The target is the urease accessory protein UreE from Prochlorococcus marinus.

Target sequence: MRMNKQIVVTDWIKEKPKLGSFLKLTLSSDERRILRGKRLTDCDQEIILQLPREGKLNDGDILSTNKSNFYVEIVAKKENLIEISSNSKIELIKTAYHLGNRHVELEIEEGILLTKSDYVIKNMLLNFKVNIKNTKKKFFPERGAHSHE

Starting minibinder sequence: SEEEEEDAALAKFTQQDIEDYYEDLEILAENVRKNERKVAELRRAGEGVSPDDAARLAELRRQYRRIRASIMRALRFKSGAIRRYFHRKYRGL

Predicted starting complex, target first:
């Protein structure tokens, strides 16, 4: 008799259980917005997300499953990003305004902007008085970028 | 103590609870086997095994051992007939 192998992810829990098996699920910023469907965990275990439709998945979230010993831990994927900086606060603000006007997803931190690495965006940035460098980091875009989708 | 509390909880396990734990252990065993094959394939191809892949396999093995230990502890509270039933049904785990 075959055992039921389907792992269904059903809800968030507040604290990481002391005991249990943790399936790590590394997801990009885009993937963290999708709360339903099949996924492959970092160890190649198939799981099915059936979470309530409100919200998004955050780095460090612990999710319960239909299996008594299995939990899922969400890990934000490191993504290829462009880090944008300037010695001029005004130039950085203008840059954020123009990128936002083009619906470019931005993470905004003190003194820097981060966005996904993109050839078109890099070429656009040549017209601004900013410094850019490539980096590979977890990406946490500002929420407003998705209100039009 | 925390060990005494765990034993008290394990002593209350029903036969179905032990079945559920064995089902989970089978899933872990398959995950361990999949990741062992992945590492073996990388080594045959002459590629290095990343620290992340090595850590992932080590963690899966720890989880497998922990669940198996809980099952064995729970079975100490069961009759010989029940222990023999599980040994036969889940041979190899």
């Amino acid at each position: 008799m075959r055992m039921n192998k389907q792992i269904v992810v059903t809800d968030w829990i507040k604290e990481k259980p002391k005991l249990g098996s943790f399936l790590k699920l590394t997801l990009s910023s885009d993937e963290r917005r999708i709360l339903r469907g099949k996924r492959l965990t970092d160890c190649d275990q198939e799981i099915i997300l059936q979470l309530p439709r409100e919200g998004k998945l955050n780095d460090g979230d612990i999710l319960s499953t239909n299996k008594s010993n299995f939990y899922v831990e969400i890990v934000a994927k490191k993504e290829n990003l462009i880090e944008i900086s300037s010695n001029s606060k005004i130039e950085l603000i203008k840059t954020a305004y123009h990128l936002g006007n083009r619906h470019v997803e931005l993470e905004i931190e003190e003194g820097i902007l981060l966005t996904k690495s993109d050839y078109v965006i890099k070429n656009m940035l040549l017209n601004f008085k900013v410094n850019i460098k490539n980096t590979k980091k977890k990406f946490f875009p500002e929420r407003g970028a998705h209100s039009h989708e | 103590s925390e060990e005494e509390e765990e034993d008290a909880a394990l002593a209350k396990f029903t036969q179905q609870d032990i079945e559920d734990y064995y089902e989970d252990l089978e899933i872990l065993a398959e995950n361990v086997r999949k990741n062992e094959r992945k590492v073996a394939e990388l080594r045959r191809a002459g590629e290095g095994v990343s620290p992340d892949d090595a850590a992932r396999l080590a963690e899966l093995r720890r989880q497998y051992r922990r669940i198996r230990a809980s099952i064995m502890r729970a079975l100490r509270f069961k009759s010989g007939a029940i222990r023999r039933y599980f040994h036969r049904k889940y041979r190899g785990l």

All structures and outcomes described here are computed predictions, and none has been measured.

The first design carries Ile67→Ser in helix 3 of the binder. The starting binder cannot be placed reliably on the target, so Ile67 has no assignable contacts. The variant's affinity is estimated to be higher than that of the start. Ser67 hydrogen-bonds to target Asn69, suggesting that a small polar side chain suits this site. This design becomes the template, the best so far, on which further substitutions are made.

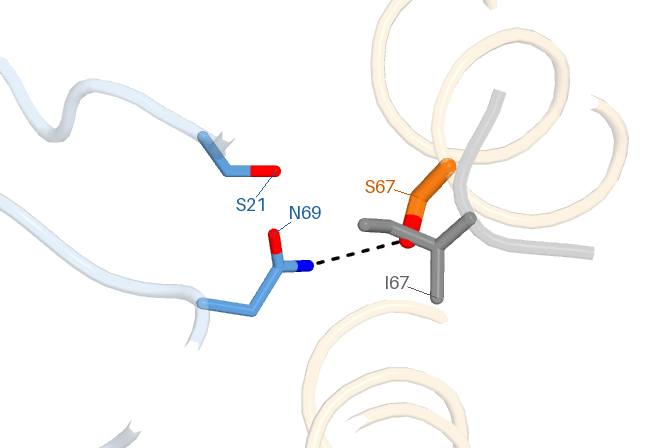
Ile67→Ser, with the old side chain in gray, the new one in orange and target Ser21 and Asn69 in blue. The close-ups each come from a single predicted structure, whose polar contacts are dashed; the description keeps to bonds found in a majority of the models.

Asn31→Ser shortens a helix 2 residue that hydrogen-bonds to target Gln45. The substitution is predicted to make the binder neither tighter nor looser. Serine keeps the bond to Gln45, which probably lets it stand in for asparagine. The template is unchanged.

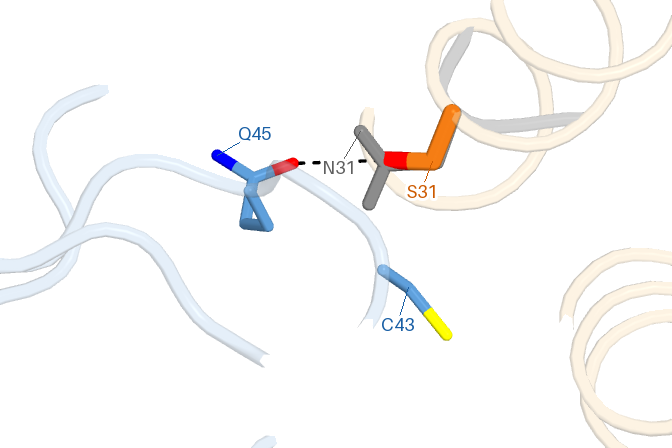
Asn31→Ser, with target Cys43 and Gln45.

Gln63→Ala trims a helix 3 residue that lies against target Ser21 and hydrogen-bonds to the backbone of target Phe22. After this substitution, predicted affinity is lower. Alanine only grazes Ser21 and cannot form the hydrogen bond, a likely cause of the decline. The template keeps Gln63.

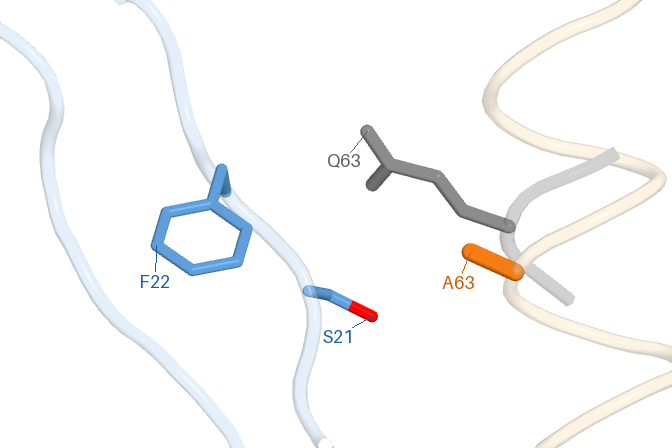
Gln63→Ala, with target Ser21 and Phe22.

Ile27→Leu alters a helix 2 residue that rests on target Phe70. Of the template and the variant, the better predicted binder is the template, by far. The variant has no reliable placement on the target. Since the two side chains differ only in branching, the fit here probably depends on shape as well as hydrophobicity.

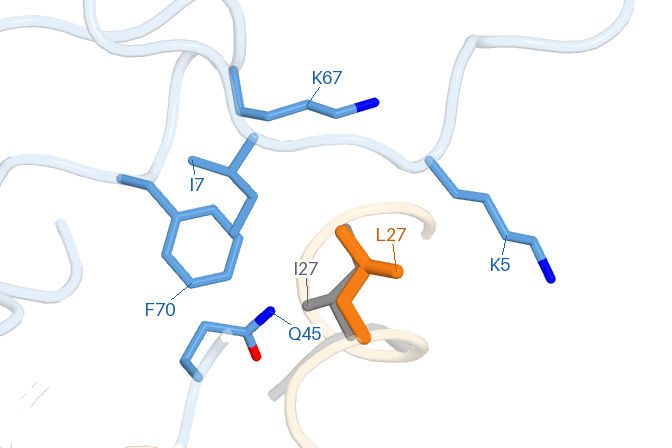
Ile27→Leu, with target Lys5, Ile7, Gln45, Lys67 and Phe70.

Glu6→Leu/Tyr21→Leu replaces a helix 1 residue touching target Leu19 and a helix 2 residue touching target Ser68 and Asn69. In this variant, modelled binding is about as strong as in the template. Neither leucine holds a steady contact, and the binder shifts, losing some contacts with target Lys18, Leu19 and Ser68 while gaining others with Arg2, Ile7 and Cys43. These changes may cancel, and the pair is not kept.

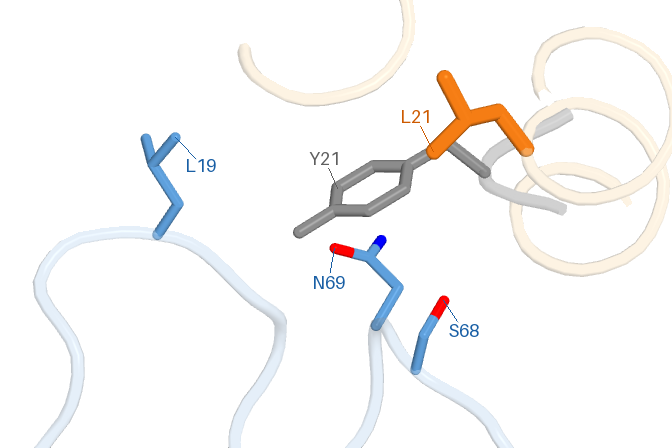
Tyr21→Leu, with target Leu19, Ser68 and Asn69.

Glu6→Leu/Asp24→Asn combines the same substitution beside target Leu19 with one in helix 2, where Asp24 hydrogen-bonds to the backbone of target Ser68 and Asn69 and touches Asn69 and Phe70. The pair is predicted to make a tighter binder. Leu6 lies against Leu19, while Asn24 keeps the Ser68 bond and the Phe70 contact. Removing negative charges beside hydrophobic target residues may help, although neither substitution can be credited alone. Both enter the template.

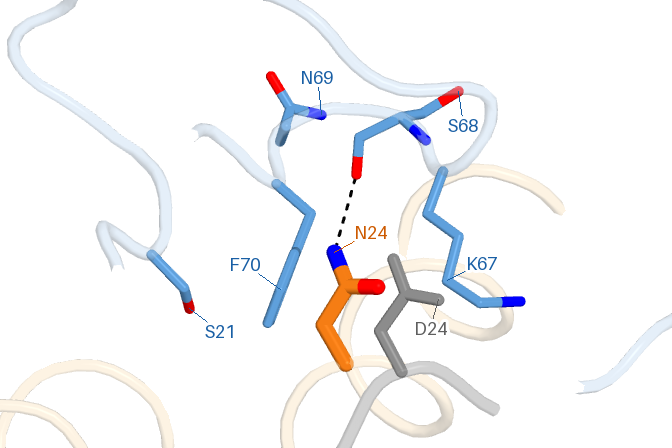
Asp24→Asn, with target Ser21, Lys67, Ser68, Asn69 and Phe70.

Leu60→Tyr puts an aromatic ring in helix 3, where leucine meets target Cys43. After this substitution, computed affinity is far lower, and no dependable binding arrangement emerges. There is probably too little room for the ring. The template stands.

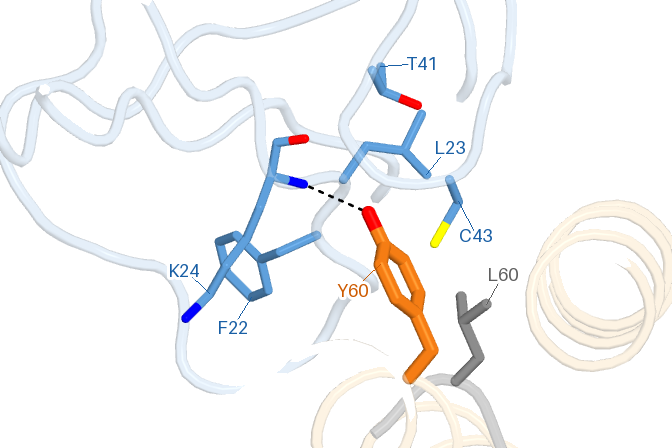
Leu60→Tyr, with target Phe22, Leu23, Lys24, Thr41 and Cys43.

Tyr21→Leu/Leu60→Ala shrinks two side chains, which touch target Asn69 and Cys43 respectively. Of the two designs, the better predicted binder is the variant, by a wide margin. Leu21 still meets Asn69, while Ala60 hardly reaches Cys43. Binder Leu28 regains contact with target Phe70, binder Arg56 meets target Asp44, and binder Asn31 moves its hydrogen bond from target Gln45 to the Cys43 backbone. Less bulk may let the helices seat better, but the two contributions cannot be separated. This design becomes the template.

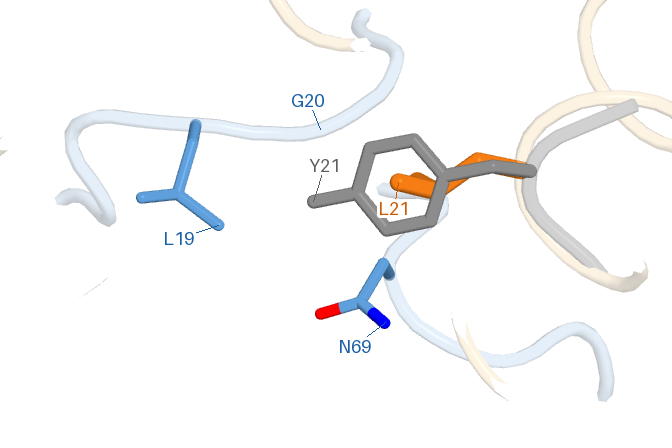
Tyr21→Leu, with target Leu19, Gly20 and Asn69.

Asn24→Tyr/Asn31→Lys replaces two residues that hydrogen-bond to the target backbone, at Ser68 and Cys43 respectively; the first also touches target Phe70. In this variant, predicted binding is far weaker than in the template, and the binder's position becomes uncertain. Larger side chains probably cannot reproduce the close fit of the amides, though either substitution could be responsible. Neither is kept.

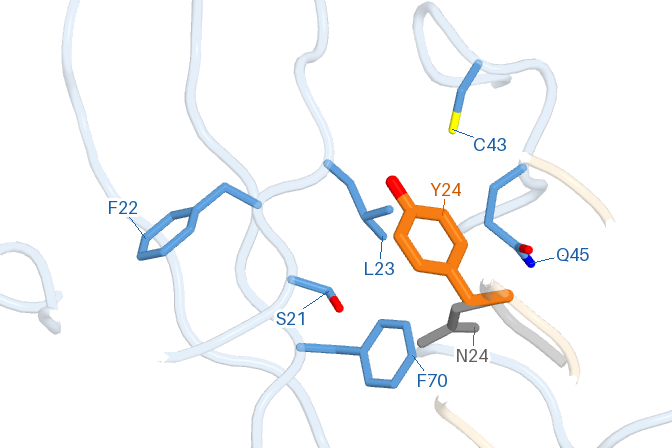
Asn24→Tyr, with the old binder laid onto the new pose, beside target Ser21, Phe22, Leu23, Cys43, Gln45 and Phe70.

Leu10→Trp/Glu23→Leu changes a helix 1 contact with target Leu19 and a helix 2 contact with target Met3. The pair is expected to make a much looser binder. With no trustworthy model of the complex, contacts cannot explain the result, although crowding by tryptophan is one possibility. The template is unchanged.

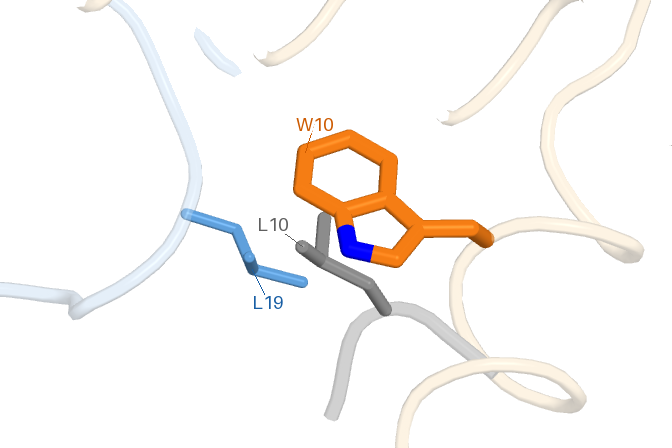
Leu10→Trp, with target Leu19.

Leu6→Gln/Leu21→Ser puts polar residues in place of leucines that touch target Leu19 and Asn69 respectively. After these substitutions, predicted affinity is about the same. Gln6 only brushes target Lys18 and Leu19, and Ser21 scarcely reaches Asn69. New contacts elsewhere, including a salt bridge from binder Arg66 to target Glu73, may compensate. The template retains both leucines.

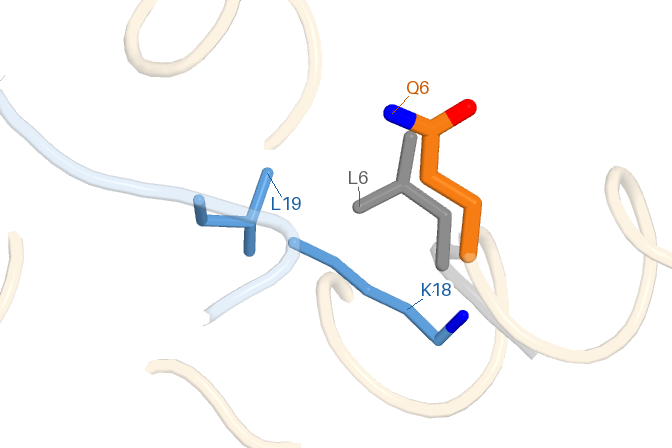
Leu6→Gln, with target Lys18 and Leu19.

Asn35→Ile replaces a helix 2 residue that hydrogen-bonds to the backbone of target Cys43. Between template and variant, the better predicted binder is the template. Isoleucine touches Cys43, but its side chain cannot hydrogen-bond, and binder Asn31 also switches from that backbone to target Gln45. Nonpolar contact seems a poor substitute for these backbone bonds.

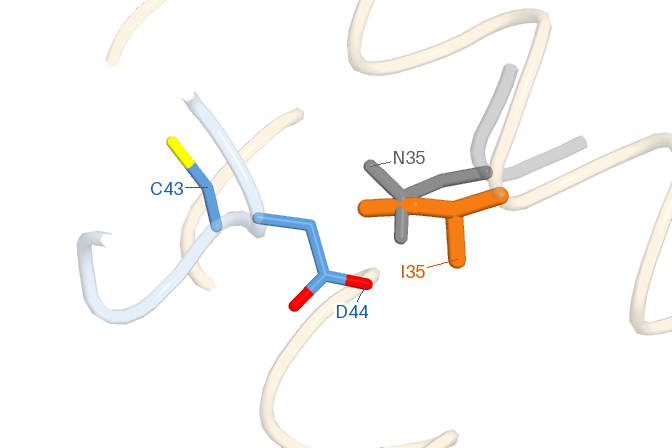
Asn35→Ile, with target Cys43 and Asp44.

Arg66→Asn changes a helix 3 residue that rests on target Phe22, near the like charge of target Lys16. In the variant, computed binding is about as strong as in the template. Asn66 makes no lasting contact, so relief of repulsion may offset the lost packing. Arg66 stays.

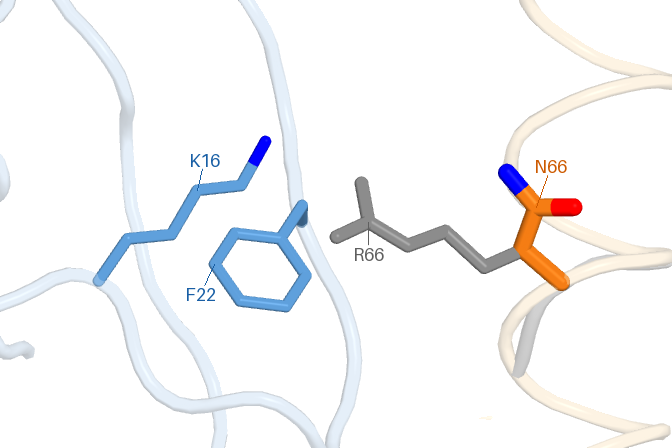
Arg66→Asn, with target Lys16 and Phe22.

Leu6→Gln, now alone, alters a contact with target Leu19. It is predicted to leave the binder neither tighter nor looser. Glutamine lies against target Lys18 and Leu19 and hydrogen-bonds to the Lys18 backbone, which may make up for its lower hydrophobicity. The template keeps Leu6.

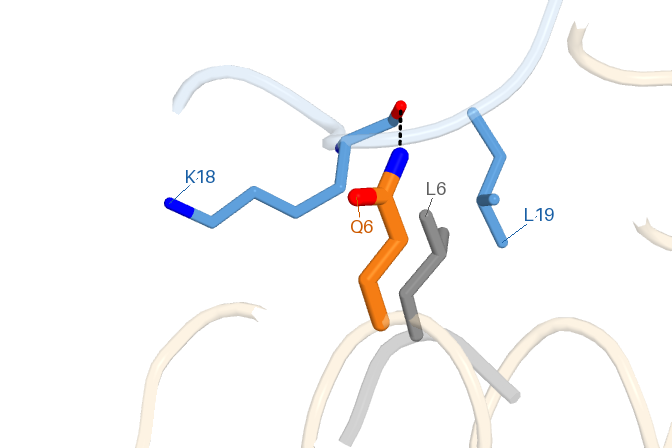
Leu6→Gln as a single substitution, with target Lys18 and Leu19.

Phe13→Met changes a binder loop residue that also touches target Leu19. After the substitution, modelled affinity is lower. Methionine still reaches Leu19, but binder Leu6 no longer does, and binder Asn31 trades the target's Cys43 backbone for Gln45. The rigid ring may help position the binder better than a flexible chain can. Phe13 is retained.

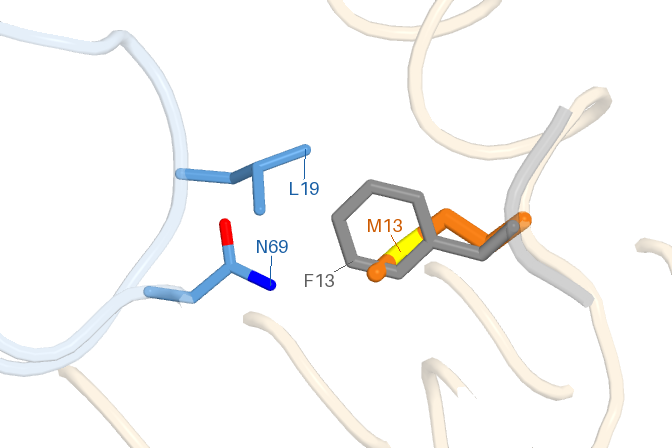
Phe13→Met, with target Leu19 and Asn69.

Asn31→Gly removes a side chain that hydrogen-bonds to the backbone of target Cys43. Of the two designs, the better predicted binder is probably the template, which is kept. Glycine has no steady target contact. Unlike serine at this position, it offers no side-chain hydrogen bond, and it may also destabilize the helix.

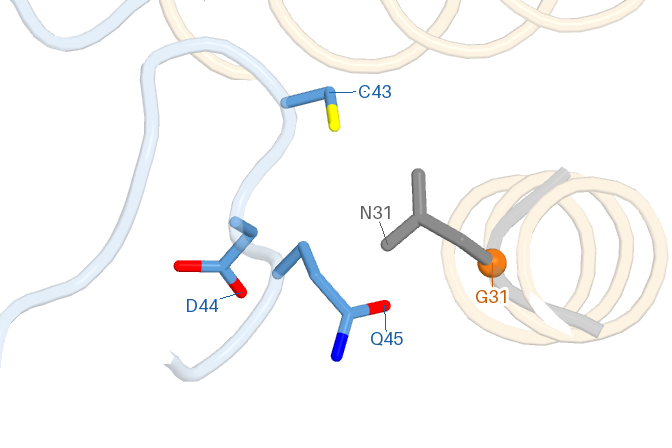
Asn31→Gly, with target Cys43, Asp44 and Gln45.

Gln63→Ala returns on the present template, where the glutamine lies against target Phe22. In the variant, predicted binding is slightly stronger than in the template. Alanine only skims Phe22, while binder Arg66 gains a salt bridge to target Glu73. The same substitution is unfavorable on the earlier template, where it removes a hydrogen bond. Here there is no such bond to lose, which may explain the reversal. Ala63 is kept.

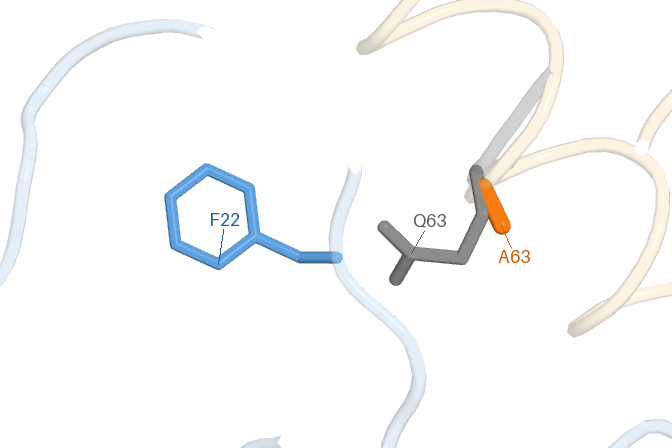
Gln63→Ala, with target Phe22.

The best design overall is therefore Glu6→Leu/Tyr21→Leu/Asp24→Asn/Leu60→Ala/Gln63→Ala/Ile67→Ser, which is predicted to bind far better than the start and has a confidently modelled interface.

Final sequence: SEEEELDAALAKFTQQDIEDLYENLEILAENVRKNERKVAELRRAGEGVSPDDAARLAEARRAYRRSRASIMRALRFKSGAIRRYFHRKYRGL

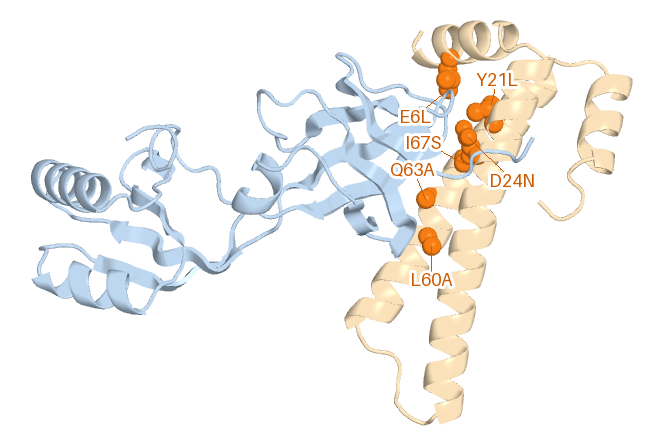
The final complex, with the target in pale blue, the binder in pale orange and side chains that differ from the start as orange spheres.

Against this target, the predictions favor short, neutral polar side chains, especially ones that reach the target backbone. Binder Asn24 bonds to the backbone of target Ser68, binder Asn31 and Asn35 to that of target Cys43, and binder Ser70 to that of target Gly20. Binder Ser67 now bonds to target Ser21. Two hydrophobic patches complete the interface: binder Ile27 and Leu28 cover target Phe70, and binder Leu6 and Leu10 cover target Leu19, with phenylalanine preferred to methionine at nearby binder position 13.

The favored design has alanine at binder position 60, together with leucine at 21, and alanine at 63 once glutamine there has no hydrogen bond to make. Binder positions 6, 21 and 66 tolerate the neutral polar replacements tried. The predictions disfavor leucine at 27, tyrosine at 60, isoleucine at 35 and probably glycine at 31, as well as the pairs Asn24→Tyr/Asn31→Lys and Leu10→Trp/Glu23→Leu.